# Mutating a minibinder against a bacterial DUF6194 protein

The target is a bacterial DUF6194 domain-containing protein.

Target sequence: MMKQVDFEAFIMGLPNVQREENFGYSLFFVGDDRSLPFVTIIDSDNDYDNVSNLNRKDVFRLNIGVSKETFNNLITGPLDGDIDYSVLNVFLPHPHYSRQHFVCILNPDGENVEKTKQLIVEAHSIAEERLHRKDRS

Starting binder sequence: SDEEEIKELFERIEEFFESGNYPYEEAKELLKEVKEMRKKYSHYVVFRVGASLYIEELEELLKELESQ

A model of the two together, with the target as the first chain:
């Protein structure tokens, strides 16, 4: 089982990653533009984000910005049902940013550890591409 | 609270996208408003990130409308 610190180390090992801690989130950005993180991690509830019951010991949620194609392949159930955002080791649409293709998972385990790493790498590539578009203008 | 204005704007943007009717001038106004709101509330990460995602979405929509 990978712990939160292990995921953070993996993310920081990717090229040109900057980390910010803000309002209980660990936010990860490519380059110096702090407007759009490609991954965030949260380990405690707050007034704006409390659906996952994160005040359980060693529970954390990864939030990952993937492509539309990946989101649609990964998230196959109805988006408007009653989703239990407190369940561990299940890929879910992000509670607030699903239309923007964020997915989330609490405490990835088993085969989902490698899948989570793959999604993080994809999110990083999307953010790199976004940064390169800014440089060309 | 002061935070209600950005929450209300986010709600308006959600209603705009749910409507299925995307008037060009309304999309431009929403983009302008959400950029201003992001500046005002950028110290609150939830609002900074949320606003940034709406900006990306509105910019993509405006490109599509301008190409028609």
């Amino acid at each position: 089982m990978m712990k939160q610190v292990d995921f953070e180390a993996f993310i920081m090992g990717l090229p040109n990653v900057q980390r910010e801690e803000n309002f209980g989130y660990s936010l990860f950005f490519v380059g110096d533009d702090r407007s759009l993180p490609f991954v965030t991690i949260i380990d405690s509830d707050n007034d704006y984000d409390n659906v996952s019951n994160l005040n359980r010991k060693d529970v954390f949620r990864l939030n990952i910005g993937v492509s539309k194609e990946t989101f649609n392949n990964l998230i196959t159930g109805p988006l408007d049902g009653d989703i239990d955002y407190s369940v561990l080791n299940v890929f879910l649409p992000h509670p607030h940013y699903s239309r923007q293709h964020f997915v989330c998972i609490l405490n990835p385990d088993g085969e989902n550890v490698e899948k989570t790493k793959q999604l993080i790498v994809e999110a990083h590539s999307i953010a790199e591409e976004r940064l390169h578009r800014k440089d060309r203008s | 609270s002061d935070e209600e204005e950005i929450k209300e704007l986010f709600e308006r943007i959600e209603e705009f996208f749910e409507s299925g009717n995307y008037p060009y001038e309304e999309a431009k106004e929403l983009l302008k408003e959400v950029k201003e709101m992001r500046k005002k509330y950028s110290h609150y990460v939830v609002f900074r990130v949320g606003a940034s995602l709406y900006i990306e979405e509105l910019e993509e929509l405006l490109k599509e409308l301008e190409s028609q």

All structures and effects on binding described here are computed predictions, not measurements.

## 1. Glu3 to Asn, Arg38 to Lys

In the starting binder, the first parent, Glu3 in helix 1 hydrogen-bonds to target Tyr48, and Arg38 in helix 2 grazes target Ser35. With Asn and Lys in their places, predicted affinity decreases. Lys38 gains a hydrogen bond to Ser35, but Asn3 has no lasting contact, perhaps because it is too short to reach the tyrosine. Both mutations are discarded.

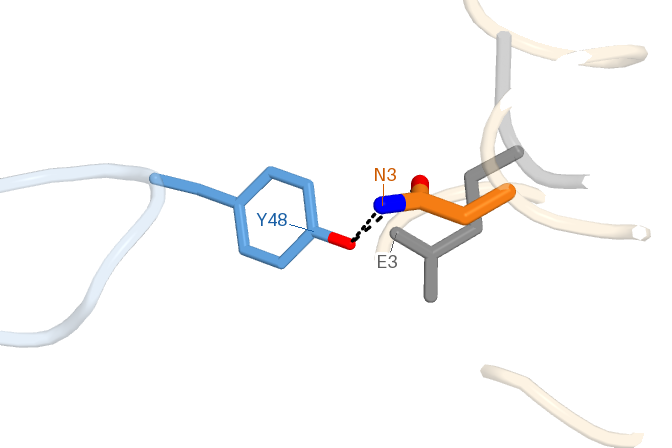
Glu3 to Asn beside target Tyr48, with the old side chain gray, the new one orange and the target blue. Here and below, any dashes link polar atoms that lie close in one sampled model; the description keeps to bonds found in a majority of the models.

## 2. Glu60 to Asp

Binder Glu60, in helix 3, has no persistent target contact. Shortening it to Asp leaves predicted binding essentially unchanged. Asp60 keeps the charge and likewise finds no partner, so the parent is retained.

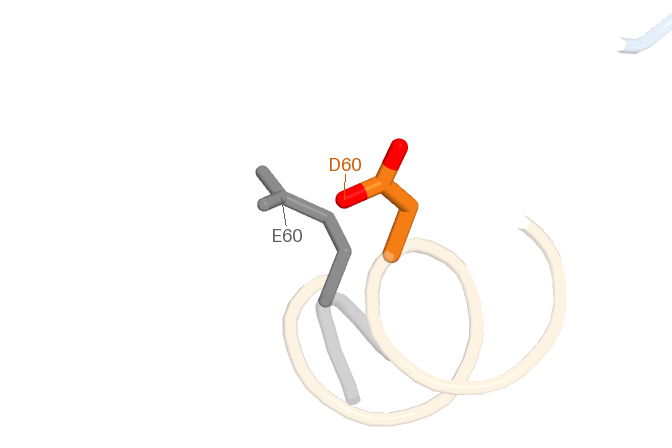
Glu60 to Asp, with no target residue near enough to draw.

## 3. Phe47 to Ile

Binder Phe47, in helix 3, rests against target Tyr48. When it becomes Ile, the modelled interface improves. Ile47 keeps that contact, while binder Tyr44 now also meets Tyr48 and binder Val46 reaches target Asp49. Some contacts disappear, including the hydrogen bond from binder Glu3. The smaller hydrophobic side chain may let its neighbors settle against this target loop. This variant becomes the parent.

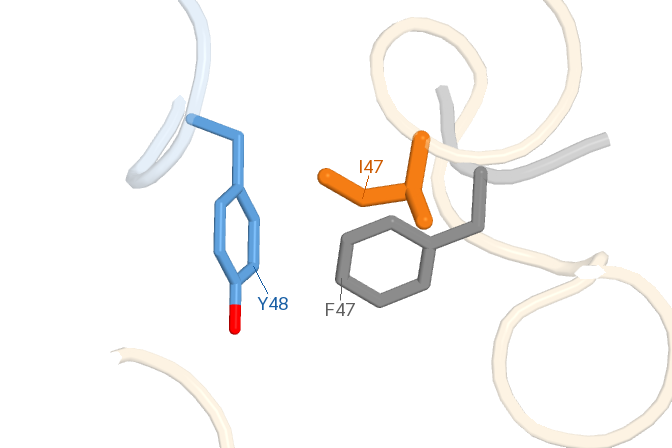
Phe47 to Ile beside target Tyr48.

## 4. Ser52 to Asp, Glu57 to Tyr

In binder helix 3, Ser52 hydrogen-bonds to the backbone of target Ser35, and Glu57 forms a salt bridge with target Arg99. Introducing Asp and Tyr is predicted to impair binding severely, and no reliable pose emerges. A carboxylate pressed against the target backbone, the loss of an ion pair, or both could be responsible. The parent stays.

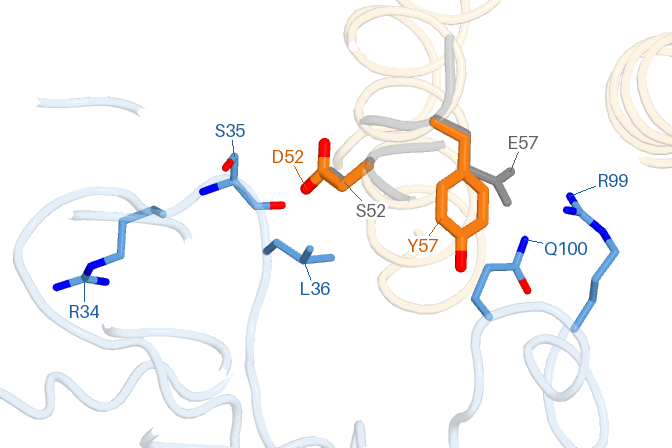
Ser52 to Asp and Glu57 to Tyr, overlaid on the parent's pose near target Ser35, Leu36, Arg99 and Gln100.

## 5. Arg48 to Asp, Leu53 to Glu

Binder Arg48 pairs with target Glu20 and hydrogen-bonds to the backbone of target Arg34. Binder Leu53 nestles among target Leu36, Tyr97, Gln100 and Phe102. Making both acidic sharply decreases predicted affinity, and the variant is rejected. Its placement is uncertain, but Asp48 would plausibly repel Glu20, while Glu53 would bury a charge in a largely hydrophobic pocket.

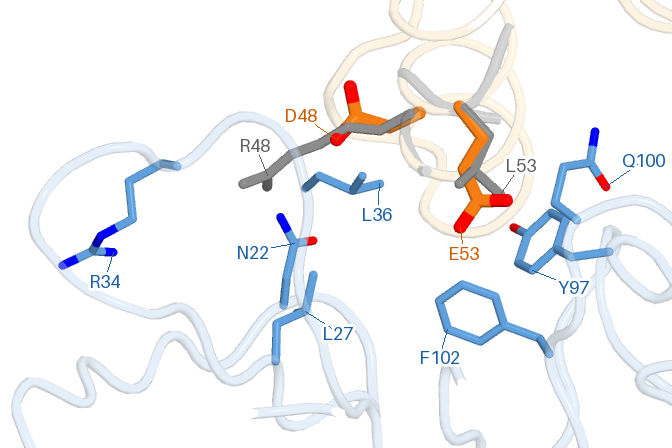
Arg48 to Asp and Leu53 to Glu, overlaid on the parent's pose near target Arg34, Leu36, Tyr97 and Phe102.

## 6. His43 to Tyr

His43, in the binder loop before helix 3, lightly brushes target Asn22 and Phe23. The modelled interface is about as good with Tyr. The new ring only skims Asn22, suggesting a peripheral position, and His43 is kept.

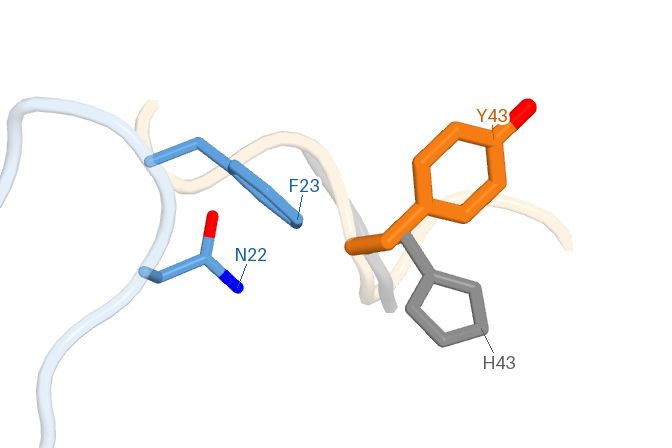
His43 to Tyr beside target Asn22 and Phe23.

## 7. Ser42 to Asp, Gly50 to Ile

Binder Ser42, in the same loop, has no stable contact, while Gly50 in helix 3 just reaches target Tyr97. Mutation to Asp and Ile is predicted to destabilize the complex greatly, leaving no trustworthy pose. Glycine may allow a close approach that bulky Ile blocks, although an effect of Asp42 cannot be excluded. Neither is adopted.

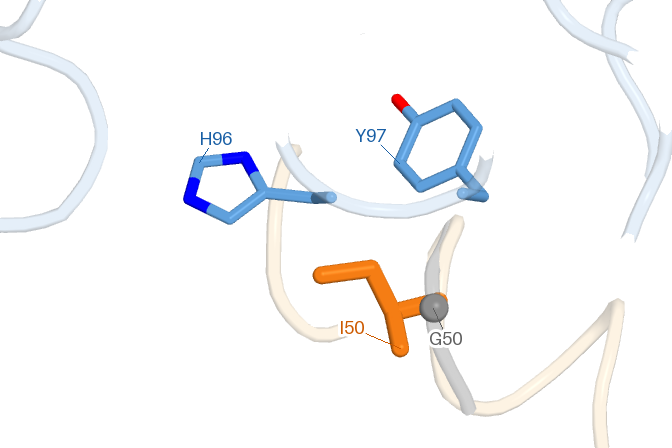
Gly50 to Ile beside target His96 and Tyr97.

## 8. Glu3 to Trp, Arg48 to Tyr

In the current parent, Glu3 lies against target Tyr48, and Arg48 links target Glu20 and Arg34. With aromatic residues at both positions, the modelled interface deteriorates. Trp3 touches target Tyr48 and His96, but the binder's new Tyr48 merely leans on target Ser35. The added packing apparently cannot replace arginine's salt bridge and hydrogen bond, and the parent stands.

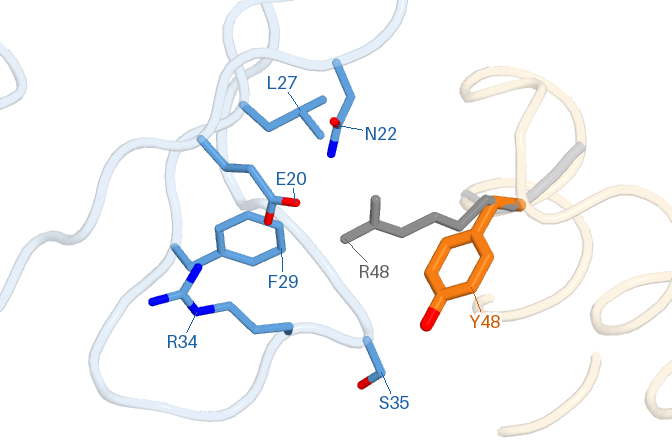
Arg48 to Tyr among target Glu20, Phe29, Arg34 and Ser35.

## 9. Lys28 to Leu

Binder Lys28, in helix 2, makes no sustained contact with the target. Replacing it with Leu has little effect on predicted affinity. Leu28 also stays out of the interface, which probably explains the indifference. It is not carried forward.

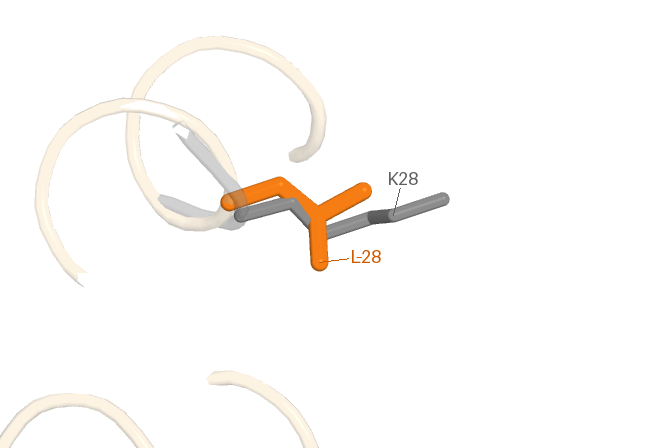
Lys28 to Leu, with no target residue within drawing range.

## 10. Val46 to Met, Arg48 to Tyr

Binder Val46 sits against target Tyr48, Asp49 and His96, and its backbone hydrogen-bonds to target Tyr97. Here it becomes Met, while Arg48, the partner of target Glu20, again becomes Tyr. Predicted affinity decreases, so the parent remains. Met46 preserves valine's contacts, and the backbone of binder Gly50 gains a hydrogen bond to Tyr97. Arginine's polar contacts are lost as in variant 8, making that the likelier cause.

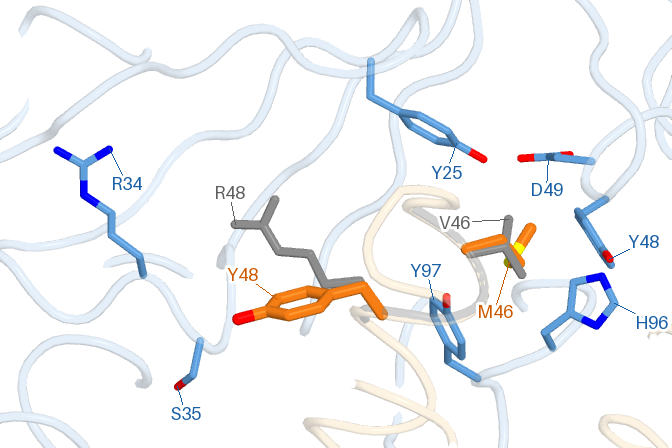
Val46 to Met and Arg48 to Tyr near target Ser35, Tyr48, Asp49, His96 and Tyr97.

## 11. Tyr44 to Lys, Val46 to Pro

Binder Tyr44, in the loop, shares target Tyr48 with binder Val46. Changing them to Lys and Pro is predicted to impair binding. Lys44 has no regular partner. Pro46 touches target Phe23 and Tyr48 but loses Asp49, His96 and the backbone hydrogen bond to Tyr97. Proline lacks an amide hydrogen, which may explain the missing bond, and lost packing at position 44 may add to the cost. Both are dropped.

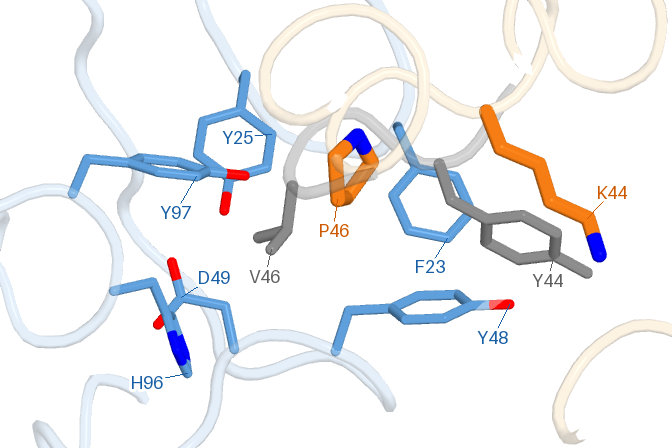
Tyr44 to Lys and Val46 to Pro near target Phe23, Tyr48, His96 and Tyr97.

## 12. Val45 to Ile, Val49 to Ile, Glu56 to Val

Along binder helix 3, Val45 contacts target Asn22, Tyr25 and Leu27, and Val49 contacts target Pro37 and Tyr97. Glu56 touches target Leu36 and forms salt bridges with target Arg130 and Lys134. The modelled interface deteriorates in the triple mutant, which is set aside. Ile45 trades Tyr25 for target Phe23, Ile49 loses Tyr97, and Val56 disengages. Either crowding by the isoleucines or the missing ion pairs could account for this.

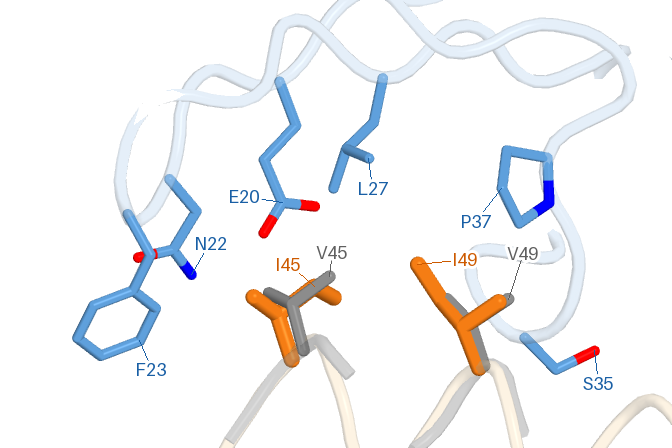
Val45 to Ile and Val49 to Ile near target Asn22, Phe23, Leu27 and Pro37, with the parent overlaid on the new pose.

## 13. Val46 to Ile, Arg48 to Asn

Binder Val46, beside target Tyr48, Asp49 and His96, grows to Ile, and Arg48, bridging target Glu20 and Arg34, shrinks to Asn. Predicted affinity decreases steeply. Ile46 keeps valine's contacts and adds packing against target Tyr97, but Asn48 holds on to nothing, and binder Leu53 loses target Phe102. Removing the long, positive side chain again seems the main problem. The parent is unchanged.

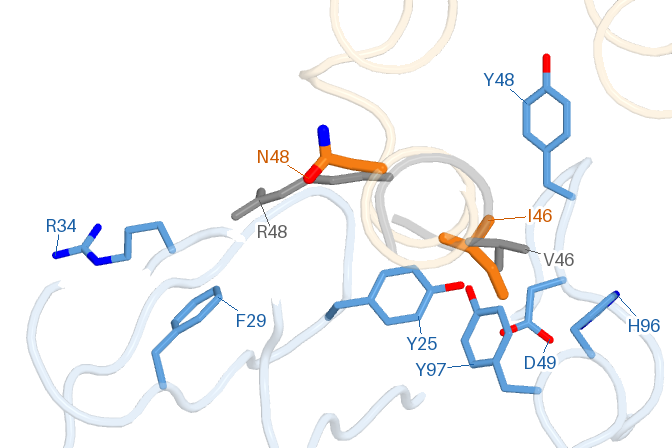
Val46 to Ile and Arg48 to Asn near target Arg34, Tyr48, His96 and Tyr97.

## 14. Val45 to Met, Leu53 to Phe

Binder Val45 faces target Asn22, Tyr25 and Leu27, while Leu53 fills the pocket of target Leu36, Tyr97, Gln100 and Phe102. Enlarging both is predicted to destabilize the complex strongly. Met45 retains only Leu27, whereas Phe53 keeps leucine's partners. One or both may be too bulky to seat properly, though the contacts alone do not explain so large a loss. Neither is kept.

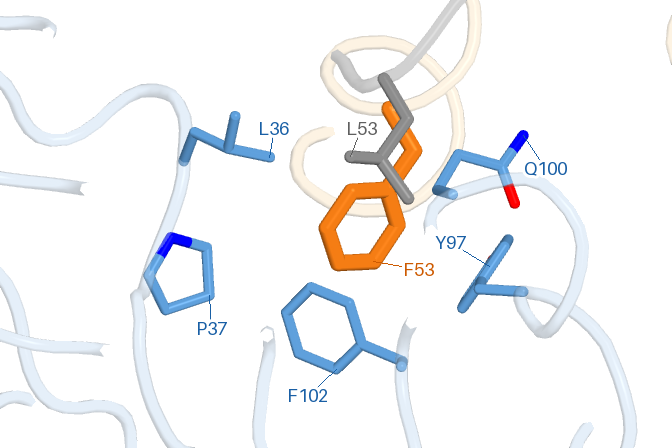
Leu53 to Phe among target Leu36, Pro37, Tyr97, Gln100 and Phe102.

## 15. Tyr44 to Ile, Ser52 to Ala

Binder Tyr44 lies on target Tyr48, and Ser52 hydrogen-bonds to the backbone of target Ser35. With Ile and Ala, predicted affinity increases. Ile44 maintains the tyrosine contact, while Ala52 gives up the hydrogen bond and only grazes target Ser35 and Leu36. Binder Val46 shifts its packing from target Asp49 to Tyr97. These contacts offer no clear explanation, although alanine's preference for helices may help. Both mutations pass into the new parent.

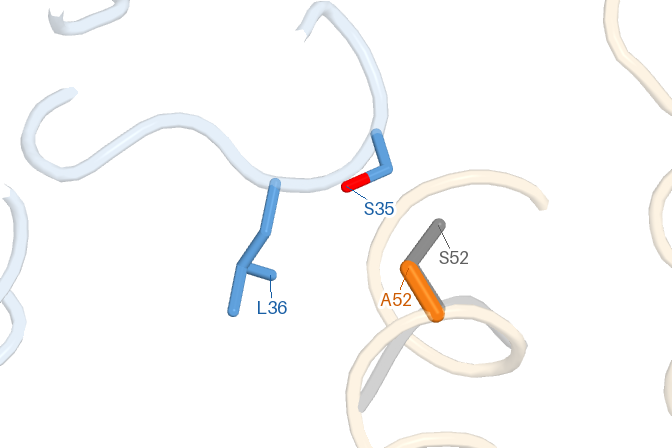
Ser52 to Ala beside target Ser35 and Leu36.

## 16. Val45 to Asp

Binder Val45, still against target Asn22, Tyr25 and Leu27, now changes alone to Asp. The modelled interface deteriorates badly. Asp45 hydrogen-bonds to Asn22 but loses Leu27 and sits close to target Glu20, and binder Arg48 loses its bond to the target Arg34 backbone. Repulsion between the carboxylates probably outweighs the new hydrogen bond. The mutation is rejected.

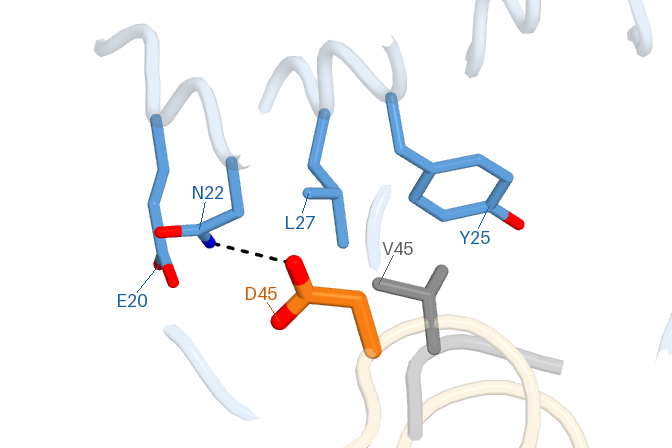
Val45 to Asp among target Glu20, Asn22, Tyr25 and Leu27.

## 17. Val45 to Thr, Ile47 to Tyr, Glu56 to Tyr

In the parent, Val45 occupies the site by target Asn22, Ile47 touches target Tyr48, and Glu56 pairs with target Arg130. Substituting Thr, Tyr and Tyr is predicted to improve binding, and this variant becomes the parent.

Thr45 hydrogen-bonds to both the backbone and side chain of Asn22 while resting on target Tyr25. Tyr47 stays against Tyr48, and Tyr56 lies along Arg130 and hydrogen-bonds to target Arg133. Binder Glu3 regains its bond to Tyr48, and Ile44 reaches target Phe23. Threonine may suit its site by offering a hydroxyl with valine's shape and no charge, but the three contributions cannot be separated.

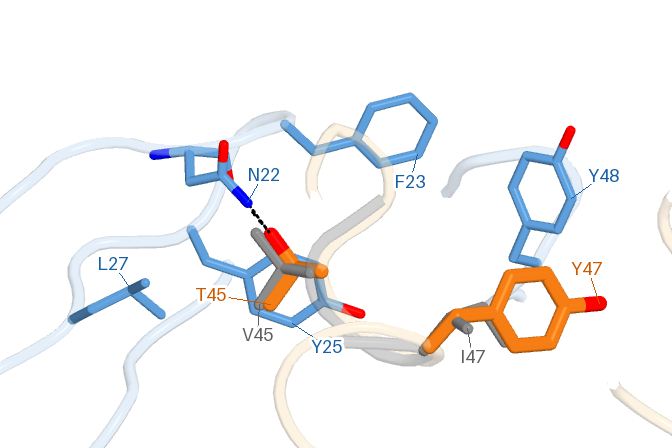
Val45 to Thr and Ile47 to Tyr near target Asn22, Phe23, Tyr25 and Tyr48.

## 18. Glu3 to Val, Phe17 to Leu, Thr45 to Val

Binder Glu3 and Thr45 hydrogen-bond to target Tyr48 and Asn22, respectively, and Phe17 in helix 1 rests on target Arg99. After all three mutations, predicted affinity is about the same, and the parent is retained. Each new side chain still touches the same partner, but those hydrogen bonds vanish, as does the salt bridge from binder Glu14 to Arg99. This suggests that these polar contacts are dispensable when packing is preserved.

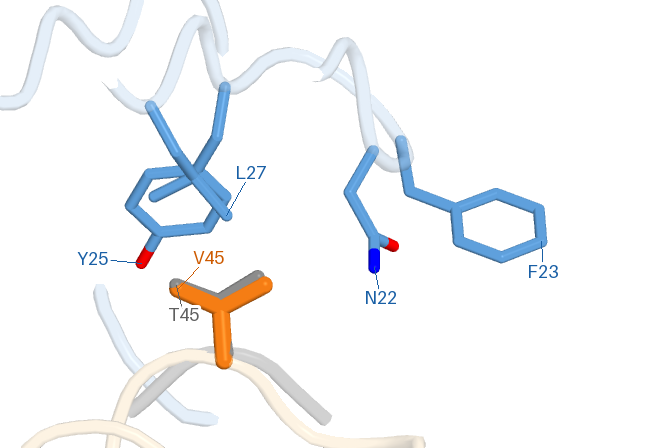
Thr45 to Val among target Asn22, Phe23, Tyr25 and Leu27.

## What the target wants from a binder

Variant 17 is the best design overall, with a modelled interface far better than the starting one. It carries Tyr44 to Ile, Val45 to Thr, Phe47 to Tyr (by way of Ile), Ser52 to Ala and Glu56 to Tyr.

Final binder sequence: SDEEEIKELFERIEEFFESGNYPYEEAKELLKEVKEMRKKYSHITVYRVGAALYIYELEELLKELESQ

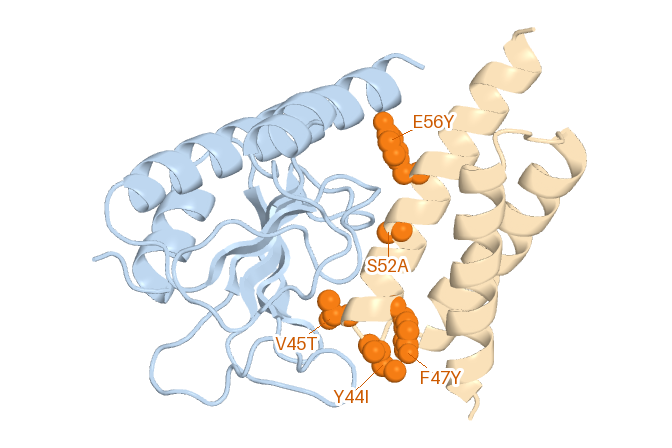
The final complex, with the target pale blue, the binder pale orange and side chains that differ from the start as orange spheres.

Binder helix 3 and the preceding loop carry most of this confidently predicted interface. The predictions most consistently favor Arg48, reaching target Glu20 and the Arg34 backbone: every variant replacing it fares worse, though none changes it alone.

Around it, they favor compact, uncharged binder residues: Thr or Val at 45 by target Asn22, Val46 with its backbone bonded to target Tyr97, Val49 on target Pro37, Gly50, Ala52, and Leu53 in the pocket by target Leu36 and Phe102. Ile44 and Tyr or Ile at 47 cover target Tyr48. In the best design, binder Glu14, Phe17 and Glu57 meet target Arg99, Tyr56 lies on target Arg130, and Glu60 pairs with target Arg133.

The clearest thing to avoid is a negative charge at binder position 45. With less certainty, because the mutations come in combinations, the predictions also disfavor acids at 48, 52 and 53, proline at 46, and extra bulk at 45, 49, 50 and 53.